The target is a DUF4364 domain-containing protein from Peptoniphilus.

Target sequence: MNSVPIHTLASDKLYLLATIKQSGGNMSRRALQDTILSEGRMNYFFLCQYILELVEANFLSERGDDLLLTREGEEAFAMFADQLNDDDAKAFQVEDVDYRITRDGEHITYEKRIDGTMVFSLSILNSESTDISEEHKKDIIENFIQCIKKASI

Starting nanobody, numbered sequentially along the chain: ELQLVESGGGLVQAGGSLTVSCAASGDTPLTGPLGWSRQAPGKERELVAEIKSDGSTKYADTVKGRFTISRDNAKNTLYLQMNSLKPEDTAMYYCAAIRYITETLGIVHWGQGTQVTVSG

The two are predicted to dock like this:
Amino acid sequence: MNSVPIHTLASDKLYLLATIKQSGGNMSRRALQDTILSEGRMNYFFLCQYILELVEANFLSERGDDLLLTREGEEAFAMFADQLNDDDAKAFQVEDVDYRITRDGEHITYEKRIDGTMVFSLSILNSESTDISEEHKKDIIENFIQCIKKASI
Amino acid sequence: ELQLVESGGGLVQAGGSLTVSCAASGDTPLTGPLGWSRQAPGKERELVAEIKSDGSTKYADTVKGRFTISRDNAKNTLYLQMNSLKPEDTAMYYCAAIRYITETLGIVHWGQGTQVTVSG
Repeated sequence: MNSVPIHTLASDKLYLLATIKQSGGNMSRRALQDTILSEGRMNYFFLCQYILELVEANFLSERGDDLLLTREGEEAFAMFADQLNDDDAKAFQVEDVDYRITRDGEHITYEKRIDGTMVFSLSILNSESTDISEEHKKDIIENFIQCIKKASI
Repeated sequence: ELQLVESGGGLVQAGGSLTVSCAASGDTPLTGPLGWSRQAPGKERELVAEIKSDGSTKYADTVKGRFTISRDNAKNTLYLQMNSLKPEDTAMYYCAAIRYITETLGIVHWGQGTQVTVSG
């Protein structure tokens, strides 16, 4: 069973691309198989066939036991991502979490936003200025949230 | 090279029974999972029955209680017994075999198919 042309992409193959993309574009065959089969999303025979077809189409490449999403695979997924059915689309929804540290002269404000909505805000008086790198702002804001949770009864 | 040859298809009246079989040719024993799929005109291929290496079976809901998959390891042959056939069972029936290249890489082999037509 051959894959359809690029202007159409079967929902099962799109789901496989989405799964690998959510794992950072690299996923071992074992991890992919375990994920897909535990979900019951497709049977092993079709899974093996679809992986072969995606590799033959150069949407995936192989490196040892790993499957890598190629540039062509990324482009195919981007073109057809909105054609995932509702149940599949929910499986791959990722909250857009944004951490911000802002300074308004007297105060430093720490914010966490989910999908544009502020869910945490802490403003403290800036008596000693300390710059926090972008690499640590998530950790510090999450520690603030955890500390507040621990102080609650 | 593993080749799978289905046989036993044909025309049968609704409510009837039919057994299709799949024989492997070549030197490679069928040691991995085996299955039967079908494809009706204008529809996508669907897996209807599977038998794993340990003998456990799984069936599509549309055929549970009516179809039985079995294997004969000595003859390197896979069977599908189909009972209480309905017109909607009309399809080309394909056997499939997984041949493992590594622990994680299985190559699926499909047969050429055998036609089952259920009339009435």

Every structure and binding outcome described here is computed rather than measured.

## Round 1: Val108→Asp

Val108, in the binder's CDR3 loop, rests against target Cys48 and Gln49. With aspartate there, the design ranks worse than the starting nanobody, which remains the running best. The variant has no reliable placement on the target, possibly because burying a charge against this helix is costly.

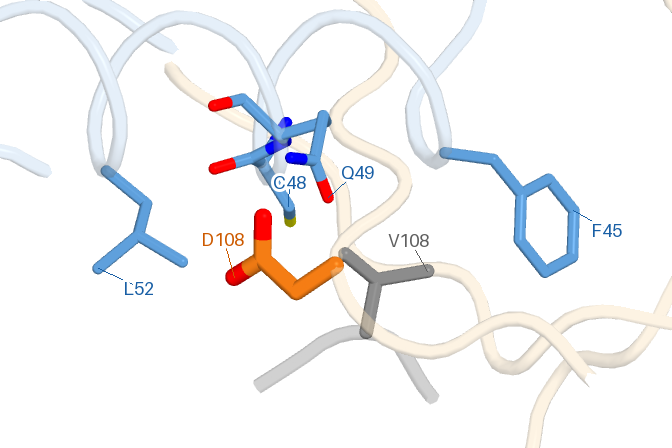
Val108→Asp laid onto the earlier design's pose, with the old side chain gray, the new one orange, and target Phe45, Cys48, Gln49 and Leu52 blue. These views use one predicted model apiece and draw its polar contacts as dashes; the discussion ignores those that don't recur across predictions.

## Round 2: Gly106→Glu

Gly106 in CDR3 only grazes target Tyr44 and Cys48. The glutamate variant ranks about level with the running best and is not kept. Glu106 hydrogen-bonds to target Gln33 and Tyr44 and lies against the latter. Binder Thr104 gains contact with target Asp65, while binder Tyr100 loses Tyr44, so gains and losses may cancel.

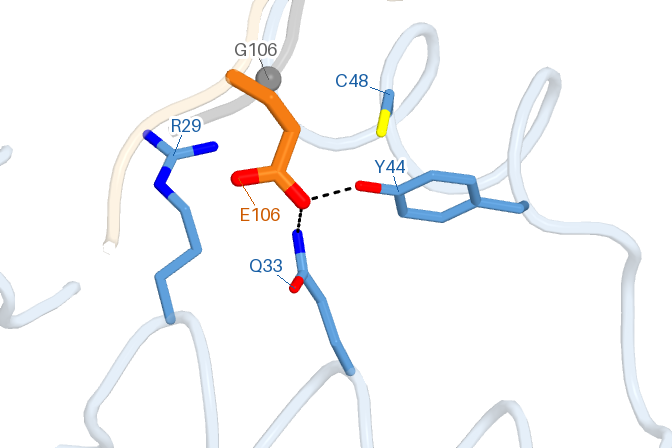
Gly106→Glu with target Arg29, Gln33, Tyr44 and Cys48.

## Round 3: Val108→Ile

Binder Val108, which touches target Cys48 and Gln49, is lengthened by one carbon. The calculation disfavors the change. No dependable complex emerges, suggesting that extra hydrophobic bulk alone does not help here.

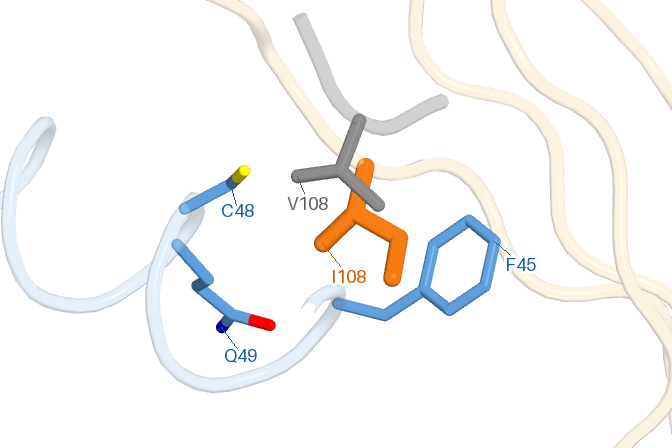
Val108→Ile with target Phe45, Cys48 and Gln49.

## Round 4: Ala96→Trp

Ala96, at the base of CDR3, contacts target Phe45. The tryptophan variant is a poorer predicted binder than the running best. Its position on the target is uncertain, and the large indole may take up space that Phe45 needs.

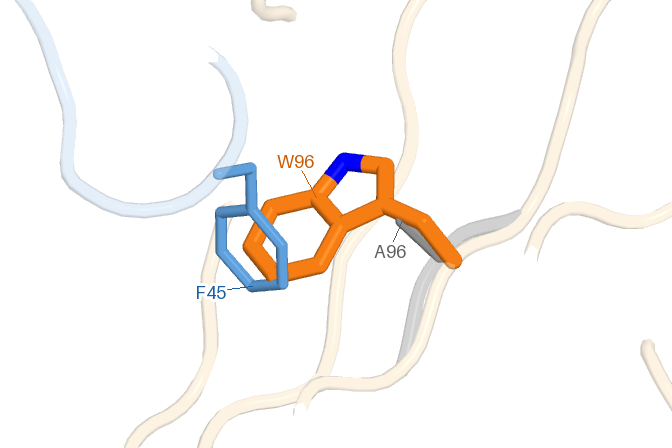
Ala96→Trp laid onto the earlier design's pose, with target Phe45.

## Round 5: Val108→Gln

Glutamine replaces binder Val108 beside target Cys48 and Gln49. The design ranks worse. Its contacts cannot be assigned reliably, but a flexible polar side chain may fit this helical surface less well than a compact nonpolar one.

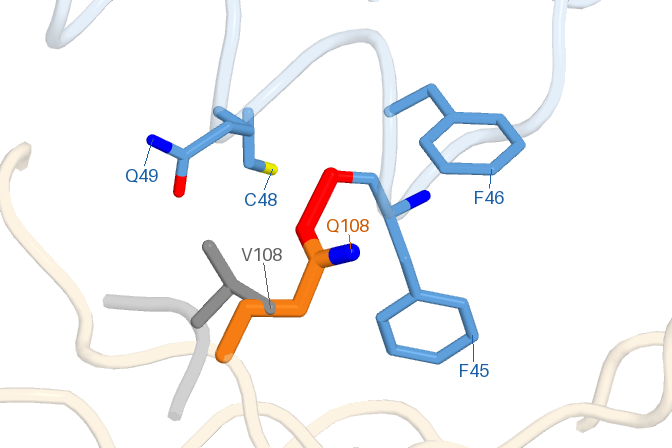
Val108→Gln with target Phe45, Phe46, Cys48 and Gln49.

## Round 6: Tyr100→Gly

Tyr100 in CDR3 leans on target Tyr44. Removing its side chain is disfavored by the calculation. The model finds no convincing arrangement of the two proteins, perhaps because glycine makes the loop too flexible.

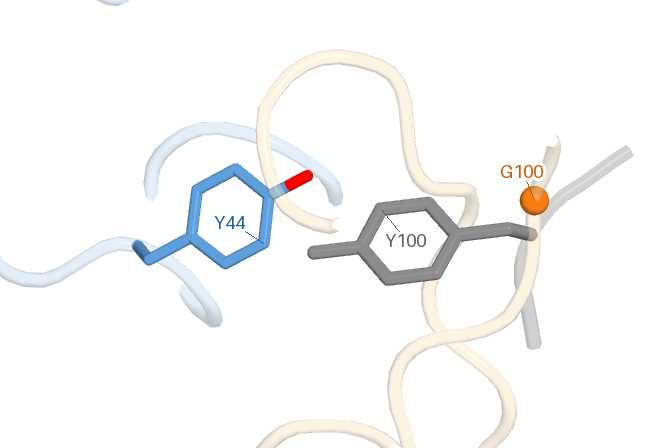
Tyr100→Gly with target Tyr44.

## Round 7: Leu34→Phe

Leu34 in CDR1 makes only marginal contact with target Phe45. Phenylalanine gives a poorer predicted binder, so the starting nanobody is still the running best. No trustworthy interface is available to explain this, though the larger ring could disturb the binder's own packing.

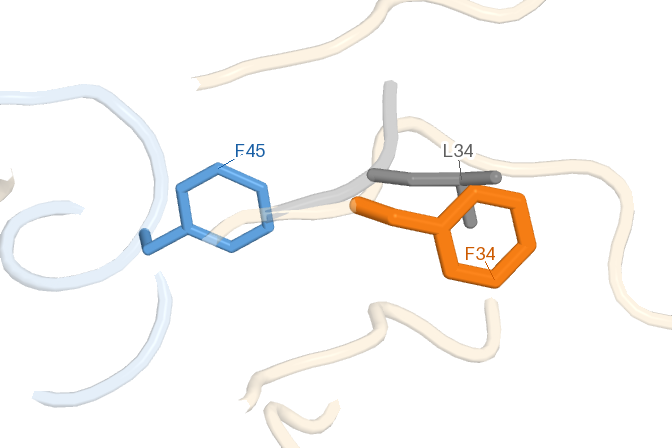
Leu34→Phe with target Phe45.

## Round 8: Thr31→Asn

Thr31 in CDR1 has no consistent contact with the target. The asparagine variant ranks better and becomes the running best. Asn31 has no such contact either, so the interface does not explain the gain. An effect on loop shape is one possibility.

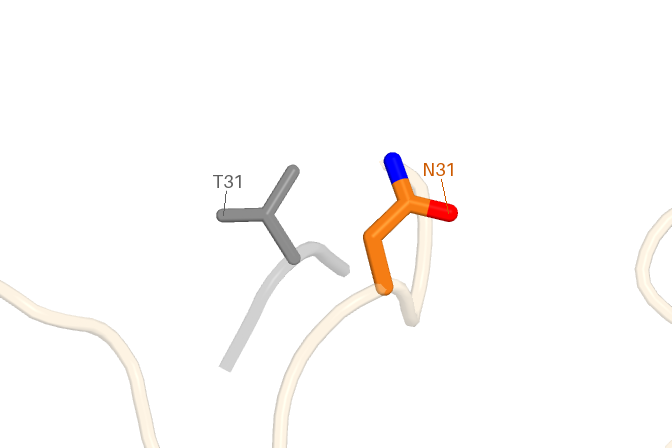
Thr31→Asn, with no target residue near enough to be drawn.

## Round 9: Ala96→Pro

In the design carrying Asn31, proline replaces binder Ala96, which touches target Phe45. The result ranks far worse and is dropped. It has no well-defined binding geometry. Proline removes a backbone hydrogen-bond donor and may distort the strand leading into CDR3.

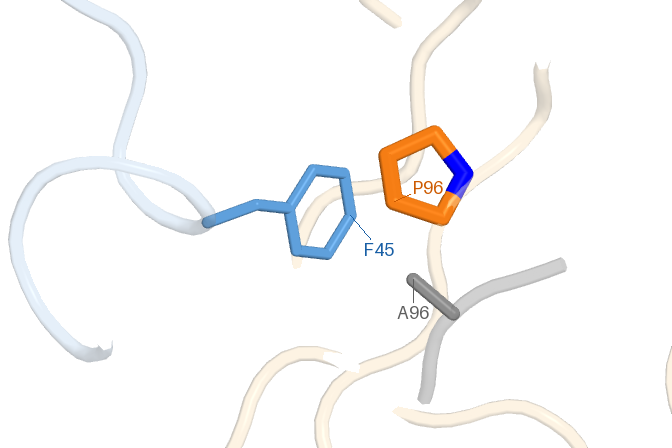
Ala96→Pro with target Phe45.

## Round 10: Tyr100→Lys

Binder Tyr100, lying against target Tyr44, changes to lysine. This is a better predicted binder, and Lys100 joins Asn31 in the running best. The lysine makes no persistent target contact, and binder Val108 loses its contact with target Gln49, so contacts do not account for the improvement. The aromatic ring appears dispensable, and lysine may preserve a loop shape that glycine does not.

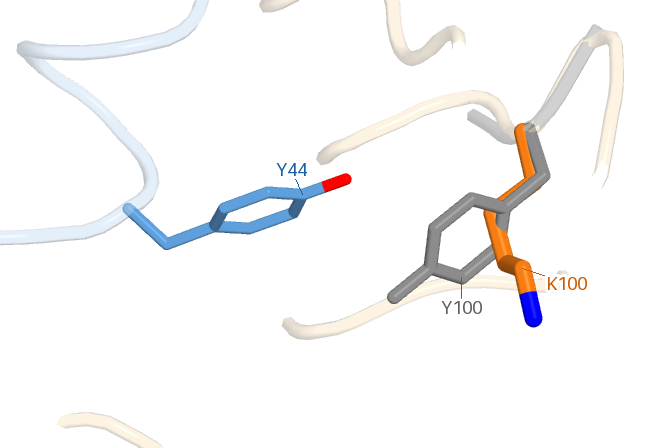
Tyr100→Lys with target Tyr44.

## Round 11: Val108→Pro

In the running best, binder Val108 now touches target Phe45 and Cys48. Proline is strongly favored by the calculation and is carried forward with Asn31 and Lys100.

Pro108 sits against target Cys48, Gln49 and Leu52, spanning a turn of the helix. Its compact ring probably suits this patch, while its restricted backbone may hold CDR3 in a suitable shape. That would fit the poorer results for aspartate, isoleucine and glutamine, although those variants lack Asn31 and Lys100.

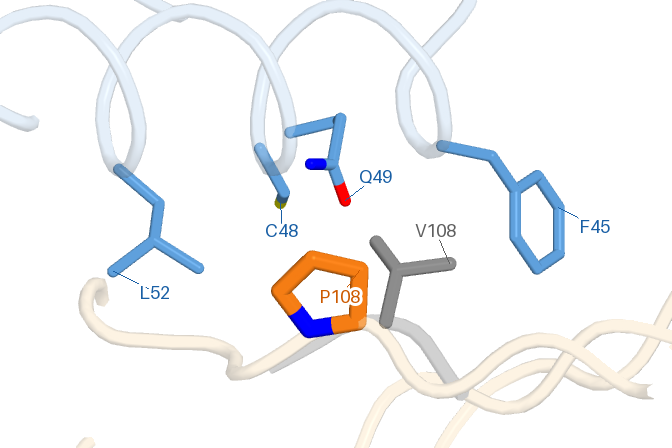
Val108→Pro with target Phe45, Cys48, Gln49 and Leu52.

## Round 12: Glu50→Ile

Glu50 in CDR2 lies against target Phe45. With isoleucine, the design ranks far worse than the running best and is not kept. It cannot be placed on the target with any certainty. Although isoleucine is more hydrophobic, its branched shape may fit poorly where glutamate can offer the ring an unbranched stem and keep a polar tip.

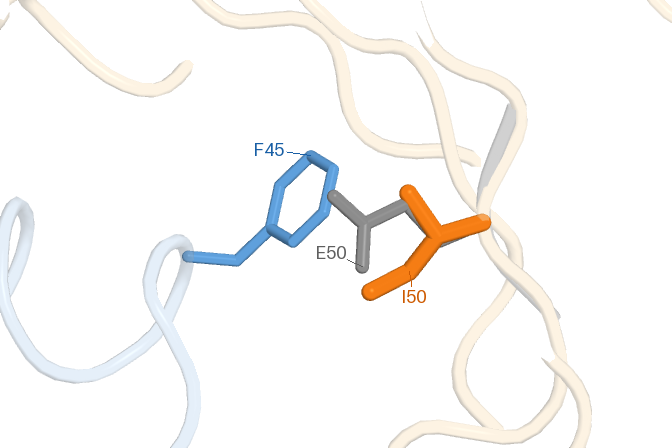
Glu50→Ile laid onto the earlier design's pose, with target Phe45.

## Round 13: Gly35→Trp

Gly35 in CDR1 just brushes target Phe45. Tryptophan makes a far poorer predicted binder. No clear binding mode remains, plausibly because the indole fills space that glycine leaves for the target's ring.

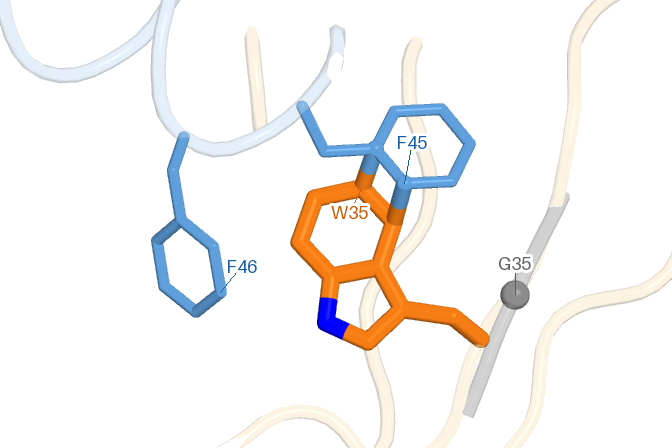
Gly35→Trp with target Phe45 and Phe46.

## Round 14: Ile98→Trp

Ile98 in CDR3 contacts target Tyr44, Phe45 and Cys48. The calculation strongly disfavors tryptophan here. The modelled complex is too uncertain to show new contacts, but the broad ring system is probably too large for a site enclosed by these residues.

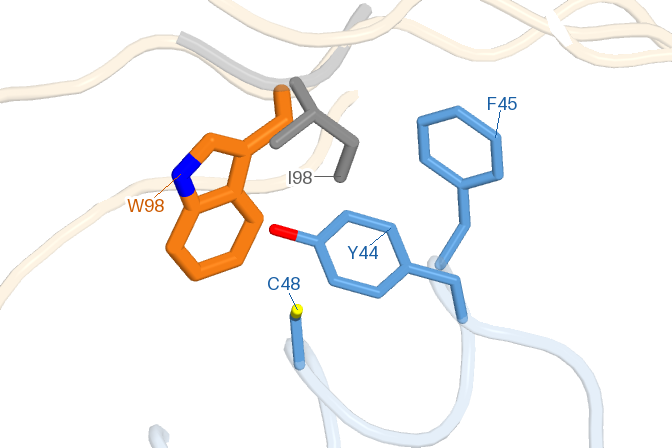
Ile98→Trp with target Tyr44, Phe45 and Cys48.

## Round 15: Gly35→Glu

Binder Gly35, in slight contact with target Phe45, gains an acidic side chain. The design ranks far worse. Glu35 hydrogen-bonds to target Asn43 and touches Phe45, but binder Leu47 loses both of those partners, and binder Pro108 loses target Leu52. The added side chain seems to make its contacts by displacing existing ones.

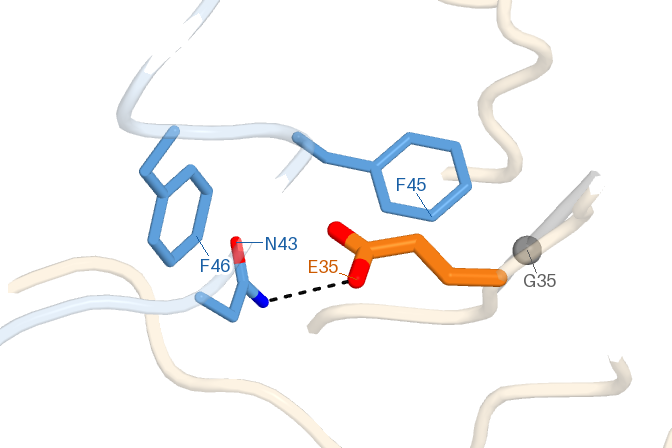
Gly35→Glu with target Asn43, Phe45 and Phe46.

## Round 16: Gly35→Phe

Phenylalanine replaces binder Gly35 at the edge of target Phe45. This is a far poorer predicted binder, and the running best is unchanged. Phe35 meets Phe45, as does binder Pro108, and binder Leu47 gains target Phe46. However, binder Pro33 and Glu50 both lose Phe45. As with tryptophan and glutamate, added bulk probably crowds the target's ring out of its preferred position.

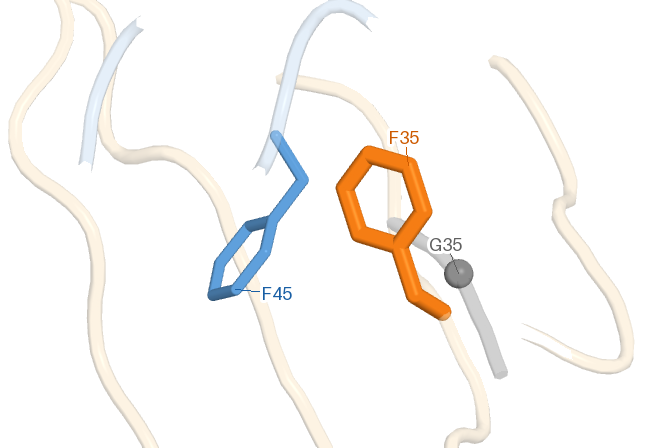
Gly35→Phe with target Phe45.

## The best design and what the predictions favor

The overall best design carries Thr31→Asn, Tyr100→Lys and Val108→Pro. It ranks far better than the starting nanobody, and its interface is predicted with moderate confidence.

Final sequence: ELQLVESGGGLVQAGGSLTVSCAASGDTPLNGPLGWSRQAPGKERELVAEIKSDGSTKYADTVKGRFTISRDNAKNTLYLQMNSLKPEDTAMYYCAAIRKITETLGIPHWGQGTQVTVSG

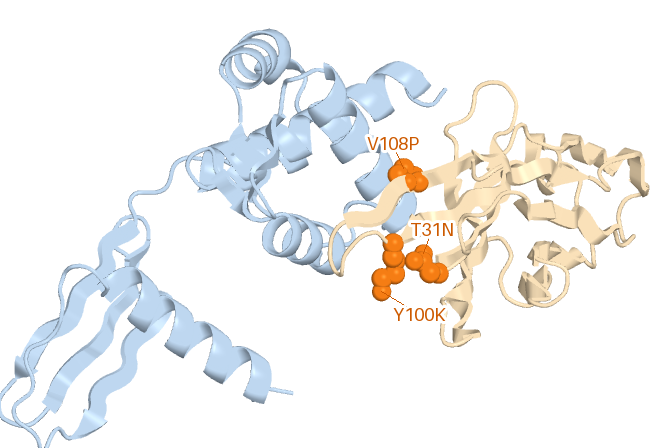
The whole final complex, with the target pale blue, the binder pale orange, and the side chains that differ from the start as orange spheres.

The modelled interface centers on target Phe45, which is surrounded by binder Pro33, Leu47, Glu50, Ala96, Ile98 and Trp110. In the binder's framework, Arg45 and Trp110 cover target Phe46, and Trp110 also hydrogen-bonds to target Gln49. In CDR3, Thr104 and Leu105 lie against target Arg29. Thr104 also touches target Arg30, hydrogen-bonds to Asp65 and makes a backbone hydrogen bond with Gln33. Binder positions 33, 45, 47, 104, 105 and 110 are untested, so their roles rest on contacts alone.

The predictions favor a binder that leaves room for target Phe45, with glycine at 35, a small alanine at 96, a medium aliphatic isoleucine at 98 and glutamate at 50. They also favor a compact, rigid proline at 108 against target Cys48, Gln49 and Leu52. Asparagine at 31 and lysine at 100 help without consistently touching the target.

The predictions disfavor large side chains at binder positions 35, 96 and 98, phenylalanine at 34, isoleucine at 50, proline at 96, glycine at 100, and aspartate, glutamine or isoleucine at 108. Added hydrogen bonds at 35 and 106 bring no predicted gain, and preserving the fit around target Phe45 appears to matter more than adding contacts.